Designing a nanobody against a thioredoxin-like fold protein

The binder covers a surface made mostly of loops, with the start of a helix and a little strand, on a thioredoxin-like fold domain-containing protein from a Dehalococcoidia bacterium. All structures and outcomes here are model predictions, not experimental measurements.

Target sequence: MAQRELYLYVVDGCETCQRARARLESCKTIAARGTLVVRSLSEPSTKRPAALVGVPSVMLEGEIIAMGTPDCCAVGALLAAMDRE

Starting nanobody: QVQLQESGGGLVQAGGSLRLSCAASGNISSINYMGWYRQAPGKEREFVAGIQGGSTKYADSVKGRFTISRDNAKNTVYLQMNSLKPEDTAVYYCAAINSSSFLLYWGQGTQVTVSS

The two are predicted to dock like this:
Amino acid sequence: MAQRELYLYVVDGCETCQRARARLESCKTIAARGTLVVRSLSEPSTKRPAALVGVPSVMLEGEIIAMGTPDCCAVGALLAAMDRE
Amino acid sequence: QVQLQESGGGLVQAGGSLRLSCAASGNISSINYMGWYRQAPGKEREFVAGIQGGSTKYADSVKGRFTISRDNAKNTVYLQMNSLKPEDTAVYYCAAINSSSFLLYWGQGTQVTVSS
């Protein structure tokens, strides 16, 4: 299976964003199925997907799949389901 | 929707002080995080200071010189900028995050220019 990239969009200085980052970076079920890529919306050179309206946001293949501090198991289950398709 | 309006920018000599204000209006009942960011010409927008639930954070470059505070009754966040330096010259932007929807709002920015 091709390795999936899971994007976490944040702004610097936001405690909720820092918590989401820490939880997802430690998530073994995500690491088993893809790569977490963290992007800051504070950077002017960062291209922003048209669907992105909030932080923290988790995006997969152009869709926002979670906002806030998502459950690692729920994200892992979604990735597993997509692999079976 | 939420609107953010910055004010208090201007021209000031090095060593001087300015106080920026950012007033939030609209559907503001769940705004928990508010912060200040700045962008100098040719540079990336950078974090300056943030406040969430009474807890404050500062970029290293402004610690001891800048103070963020919030008036919850007015839904207004302030940035007191002391001991200003020419490298503080930038457009200063206010940001807010809704804690329920996680929506991110930006102000239009206010110019701060520090002359030597």

Numbering runs sequentially along each chain, without an antibody scheme. Initially, the binder's CDR1 loop rests on target Gly13 and Cys14, CDR2 reaches the helix, and CDR3 lies along target Val53 and Val55. Each candidate is built from and compared with the reference, the best design so far.

1. Would you expect Ser101Ala with Leu103Ile to help this binder engage the target? Result: No, the pair is predicted to hinder engagement. In the reference's CDR3, Ser101 grazes target Met67 and Leu103 rests against target Val53. The candidate cannot be placed reliably, so neither the lost hydroxyl nor the altered branching can be singled out.

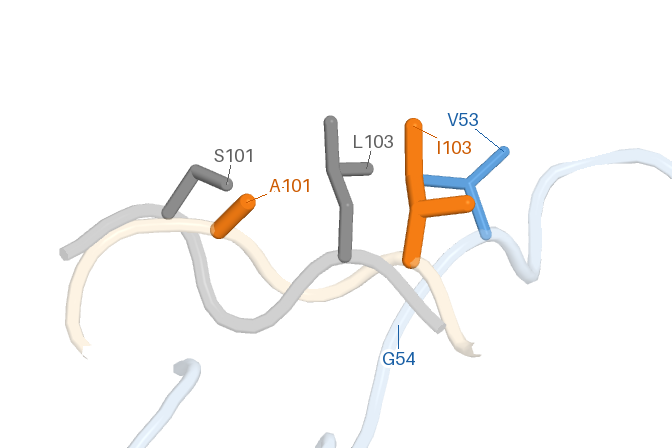
Leu103Ile and Ser101Ala on the earlier pose, with old side chains gray, new ones orange, and target Val53 and Gly54 blue. Here and below, any dashes link polar atoms that lie close in one sampled model; the text follows the consensus of the predictions, so the two can differ.

2. Which direction does binding move with Leu103Met? Result: Nowhere; predicted binding stays about flat. Methionine lies against target Val53 as leucine does, suggesting that either nonpolar side chain serves. The reference keeps leucine.

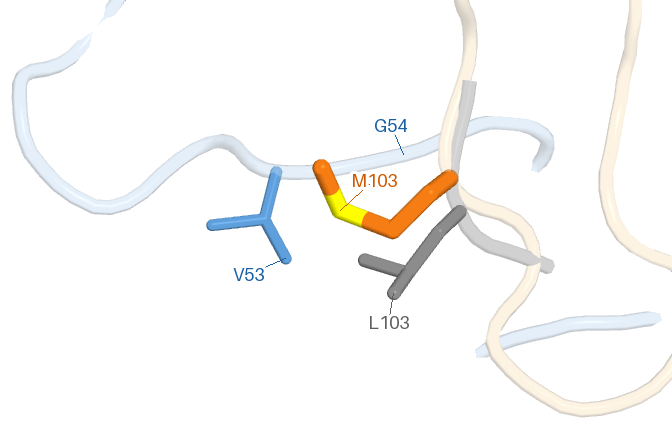
Leu103Met beside target Val53 and Gly54.

3. Is Phe102Tyr with Leu104Phe deleterious to binding? Result: Yes, it is predicted to be deleterious. Binder Phe102 covers target Met67 and Gly68, while Leu104 meets target Val11 and Val55. Their backbones hydrogen-bond to those of target Val55 and Val53, respectively. Extra bulk may disturb this pairing, but the candidate has no dependable pose and is dropped.

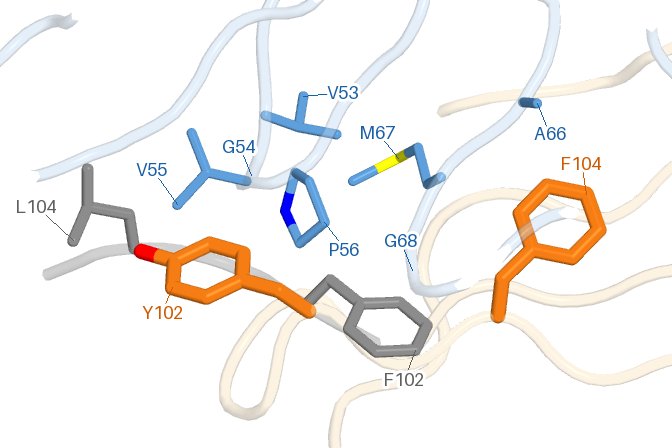
Phe102Tyr and Leu104Phe near target Val53, Val55, Met67 and Gly68.

4. Does Gln52Glu leave binding intact? Result: Yes, and it improves predicted binding. In CDR2, Gln52 hydrogen-bonds to target Thr16 and the Glu15 backbone. Glutamate keeps both links, adds one to the Thr16 backbone and nestles against Glu15. Its negative charge probably suits the exposed amides at the helix start. Elsewhere, binder Leu104 gains contact with target Leu41 but loses its backbone bond to Val53. This candidate becomes the reference.

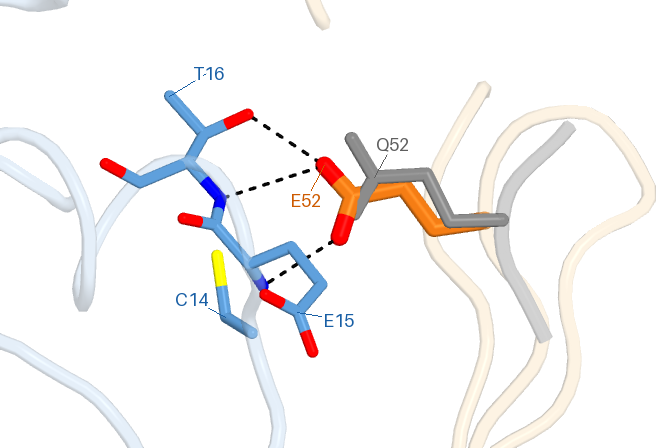
Gln52Glu beside target Cys14, Glu15 and Thr16.

5. Would you expect Phe102Asp to help engagement? Result: No, it is predicted to hinder engagement severely. A small, charged side chain replaces the ring covering target Met67 and Gly68, and no reliable pose emerges. That nonpolar patch probably offers little to compensate a buried carboxylate.

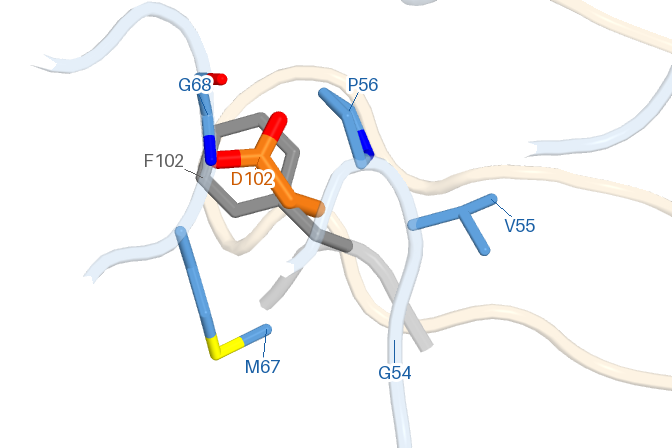
Phe102Asp near target Val55, Pro56, Met67 and Gly68.

6. Which direction does binding move with Tyr33Trp and Leu103Met? Result: Upward, in the prediction. Binder Tyr33 touches target Gly13 and Cys14, whereas tryptophan spans Val11 and Cys14. Binder position 103 moves from target Leu52 to Val53. The whole pose shifts: framework Tyr37 trades its hydrogen bond from the backbone of target Asp12 to that of Leu41, binder Phe47 gains target Ser42, binder Ile97 gains target Val11, and binder Arg45 leaves target Ser42 and Pro44. Since Leu103Met alone is neutral in candidate 2, the broader nonpolar ring is the likelier cause. Both replacements carry forward.

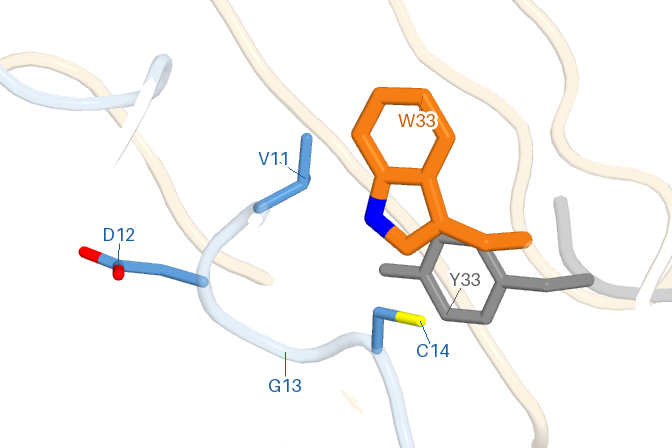
Tyr33Trp beside target Val11, Asp12, Gly13 and Cys14.

7. Is Leu104Tyr deleterious to binding? Result: Yes, strongly so in the model. In this reference, Leu104 again pairs its backbone with that of target Val53. A bulky phenol may not fit beside that bond, though the candidate's placement is too uncertain to tell.

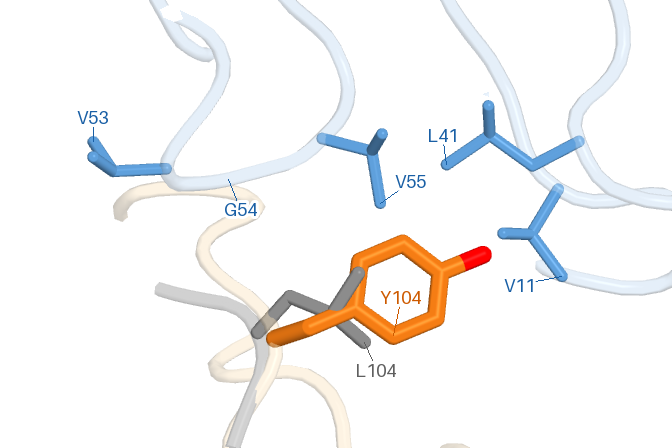
Leu104Tyr on the earlier pose, near target Val11, Leu41 and Val53.

8. Do Trp33Thr and Leu104Ile leave binding intact? Result: No, they greatly impair predicted binding. Threonine removes the ring lying on target Val11 and Cys14, while isoleucine branches next to the backbone that pairs with target Val53. Either could hurt, and there is no trustworthy pose to inspect.

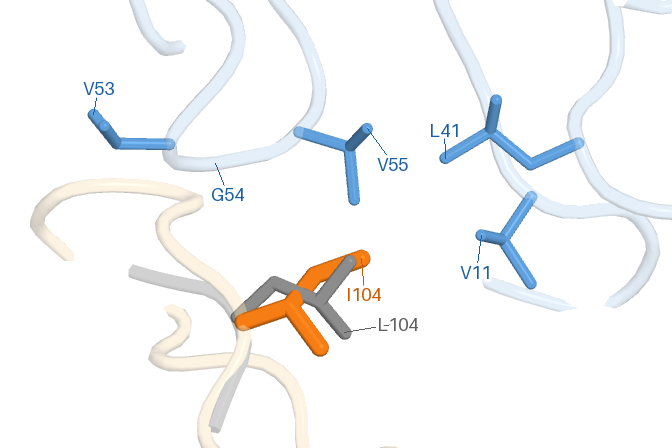
Leu104Ile on the earlier pose, near target Val11, Val53 and Val55.

9. Would you expect Glu52Tyr with Leu104Met to help engagement? Result: No, modelled engagement is far poorer. The binder gives up the carboxylate that bonds to the target's Glu15 backbone and alters the residue paired with target Val53. The candidate finds no clear position, and the two effects cannot be separated.

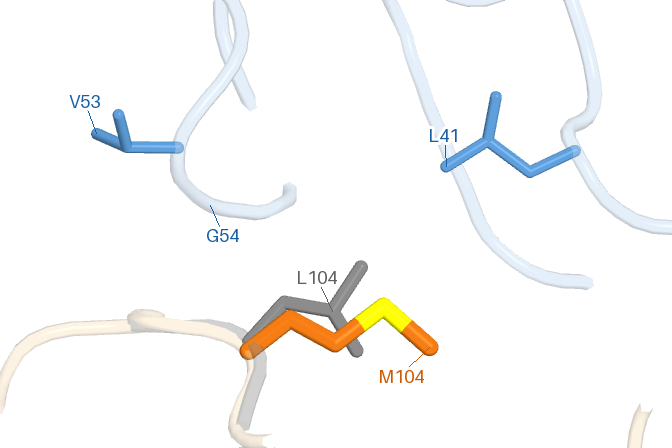
Leu104Met on the earlier pose, near target Leu41, Val53 and Gly54.

10. Which direction does binding move with Glu52Phe? Result: Steeply downward, as computed. Binder Glu52 bonds to the backbone of target Glu15 while sitting near that residue's negative charge. Phenylalanine removes any repulsion, but its ring cannot make the bond, and the pose becomes uncertain. The polar fit seems to outweigh the like charges.

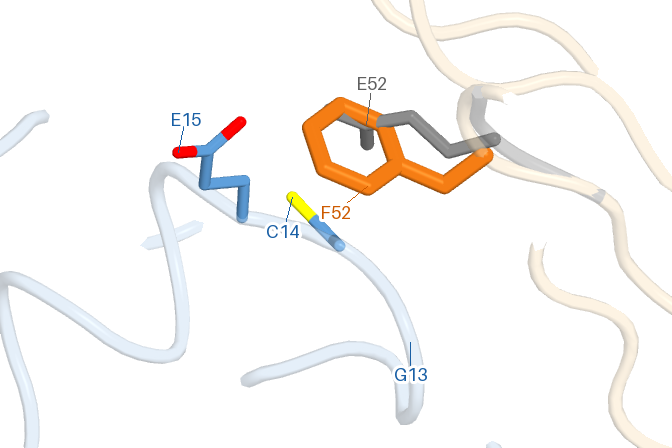
Glu52Phe on the earlier pose, beside target Gly13, Cys14 and Glu15.

11. Is Asn98Ser with Phe102Tyr deleterious to binding? Result: No; it is predicted to be advantageous. Tyrosine keeps phenylalanine's contacts with target Thr16, Met67 and Gly68 and the backbone bond to Val55, but no longer touches Pro56. Binder position 98 has no lasting target contact before or after. The contacts do not explain the gain or show which replacement supplies it. Both join the reference.

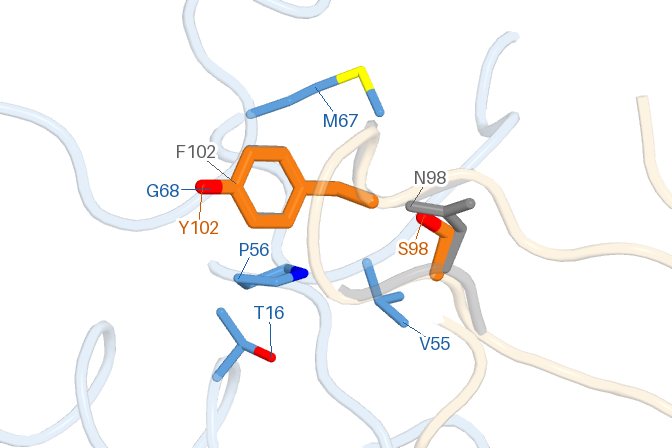
Phe102Tyr and Asn98Ser with target Thr16, Val55, Met67 and Gly68.

12. Do Glu52Asn and Tyr102Met leave binding intact? Result: No, predicted binding suffers badly. Shorter, neutral asparagine may fall short of the target's Glu15 backbone, and methionine lacks the flat ring covering target Thr16, Met67 and Gly68. Without a reliable pose, both explanations remain tentative.

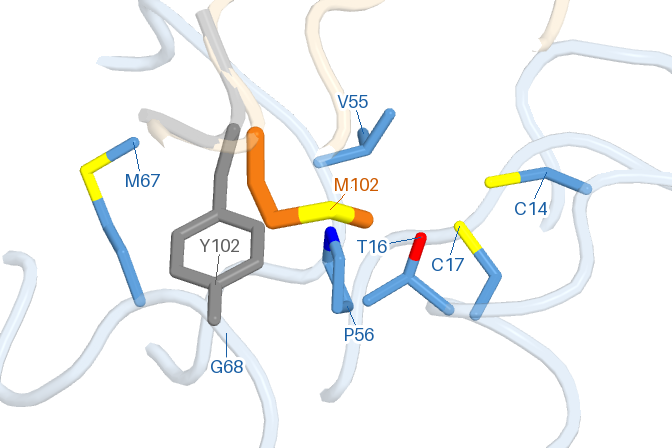
Tyr102Met on the earlier pose, near target Thr16, Met67 and Gly68.

13. Would you expect Ser101Phe with Leu104Phe to help engagement? Result: No, the model expects much weaker engagement. Large rings replace a serine that skims target Met67 and the leucine paired with target Val53, and no convincing pose results. Leu104Phe also appears in candidate 3, which hints at crowding, but it is never tested alone.

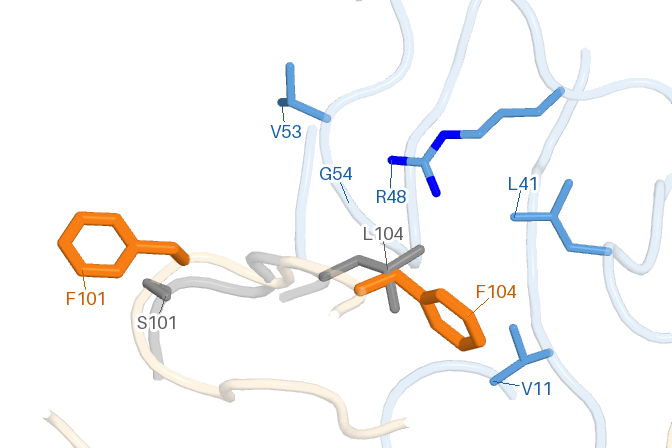
Leu104Phe and Ser101Phe with target Val11, Leu41, Arg48 and Val53.

14. Which direction does binding move with Ser99Gln? Result: Sharply downward, in the prediction. In CDR3, Ser99 only brushes target Thr16, whereas glutamine hydrogen-bonds to it. The contacts do not explain the loss; an added hydrogen bond is no guarantee of improvement.

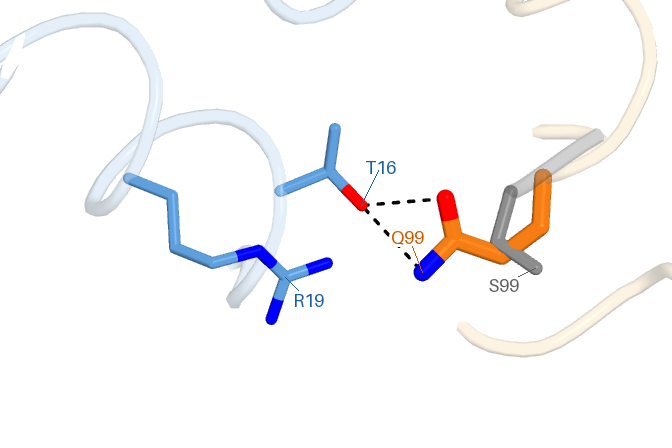
Ser99Gln beside target Thr16 and Arg19.

15. Is Glu52Gln with Ser101Met deleterious to binding? Result: Yes, it is computed to be highly deleterious. The binder loses its charge at the target's Glu15 backbone and gains bulk near target Met67, leaving its placement uncertain. Candidate 4 suggests that returning to glutamine contributes, though methionine may too.

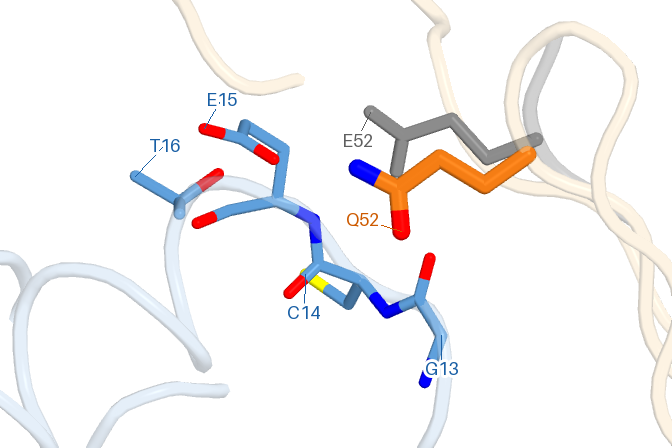
Glu52Gln on the earlier pose, beside target Cys14, Glu15 and Thr16.

16. Do Ser101Thr and Tyr102Trp leave binding intact? Result: No, they severely impair modelled binding. Threonine adds a branch near target Met67, and tryptophan may be too large for tyrosine's place over target Thr16, Met67 and Gly68. No dependable pose supports either idea, and the reference stands.

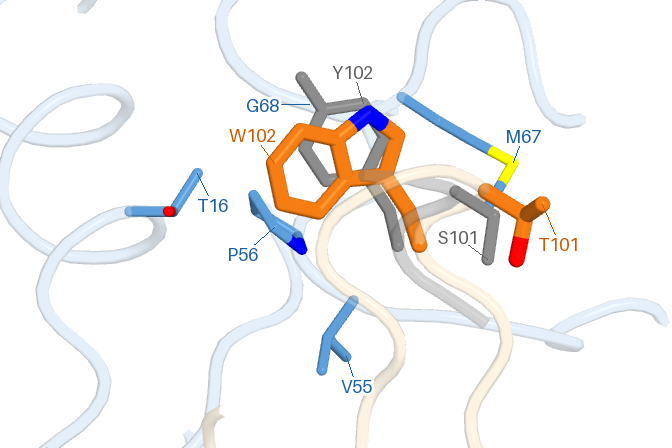
Tyr102Trp and Ser101Thr near target Thr16, Val55, Met67 and Gly68.

The best design is candidate 11, carrying Tyr33Trp, Gln52Glu, Asn98Ser, Phe102Tyr and Leu103Met. It is predicted to bind far better than the start, with moderate confidence in its interface.

Final nanobody: QVQLQESGGGLVQAGGSLRLSCAASGNISSINWMGWYRQAPGKEREFVAGIEGGSTKYADSVKGRFTISRDNAKNTVYLQMNSLKPEDTAVYYCAAISSSSYMLYWGQGTQVTVSS

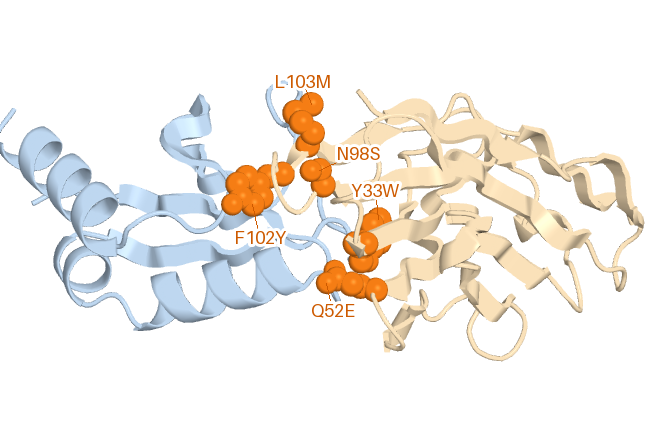
The final complex, with the target pale blue, the binder pale orange and the changed side chains as orange spheres.

What does this target want from a binder? The predictions favor a broad aromatic side chain, Trp33, on target Val11 and Cys14, with nonpolar binder Ile97 sharing that patch. They favor glutamate at binder position 52, facing the backbone where the target's helix begins. In the framework, Tyr37 bonds to the target's Leu41 backbone and Glu44 forms a salt bridge with target Lys47, though neither is varied here.

In CDR3, the predictions favor tyrosine or phenylalanine at 102 over target Met67 and Gly68, methionine or leucine at 103, and leucine at 104, with backbone pairing to target Val53 and Val55. They argue against phenylalanine at binder position 52, glutamine at 99, aspartate at 102 and tyrosine at 104. Every candidate that changes binder Ser101 or Leu104 fares worse, so the predictions favor keeping both, although the evidence for Ser101 comes only from paired replacements.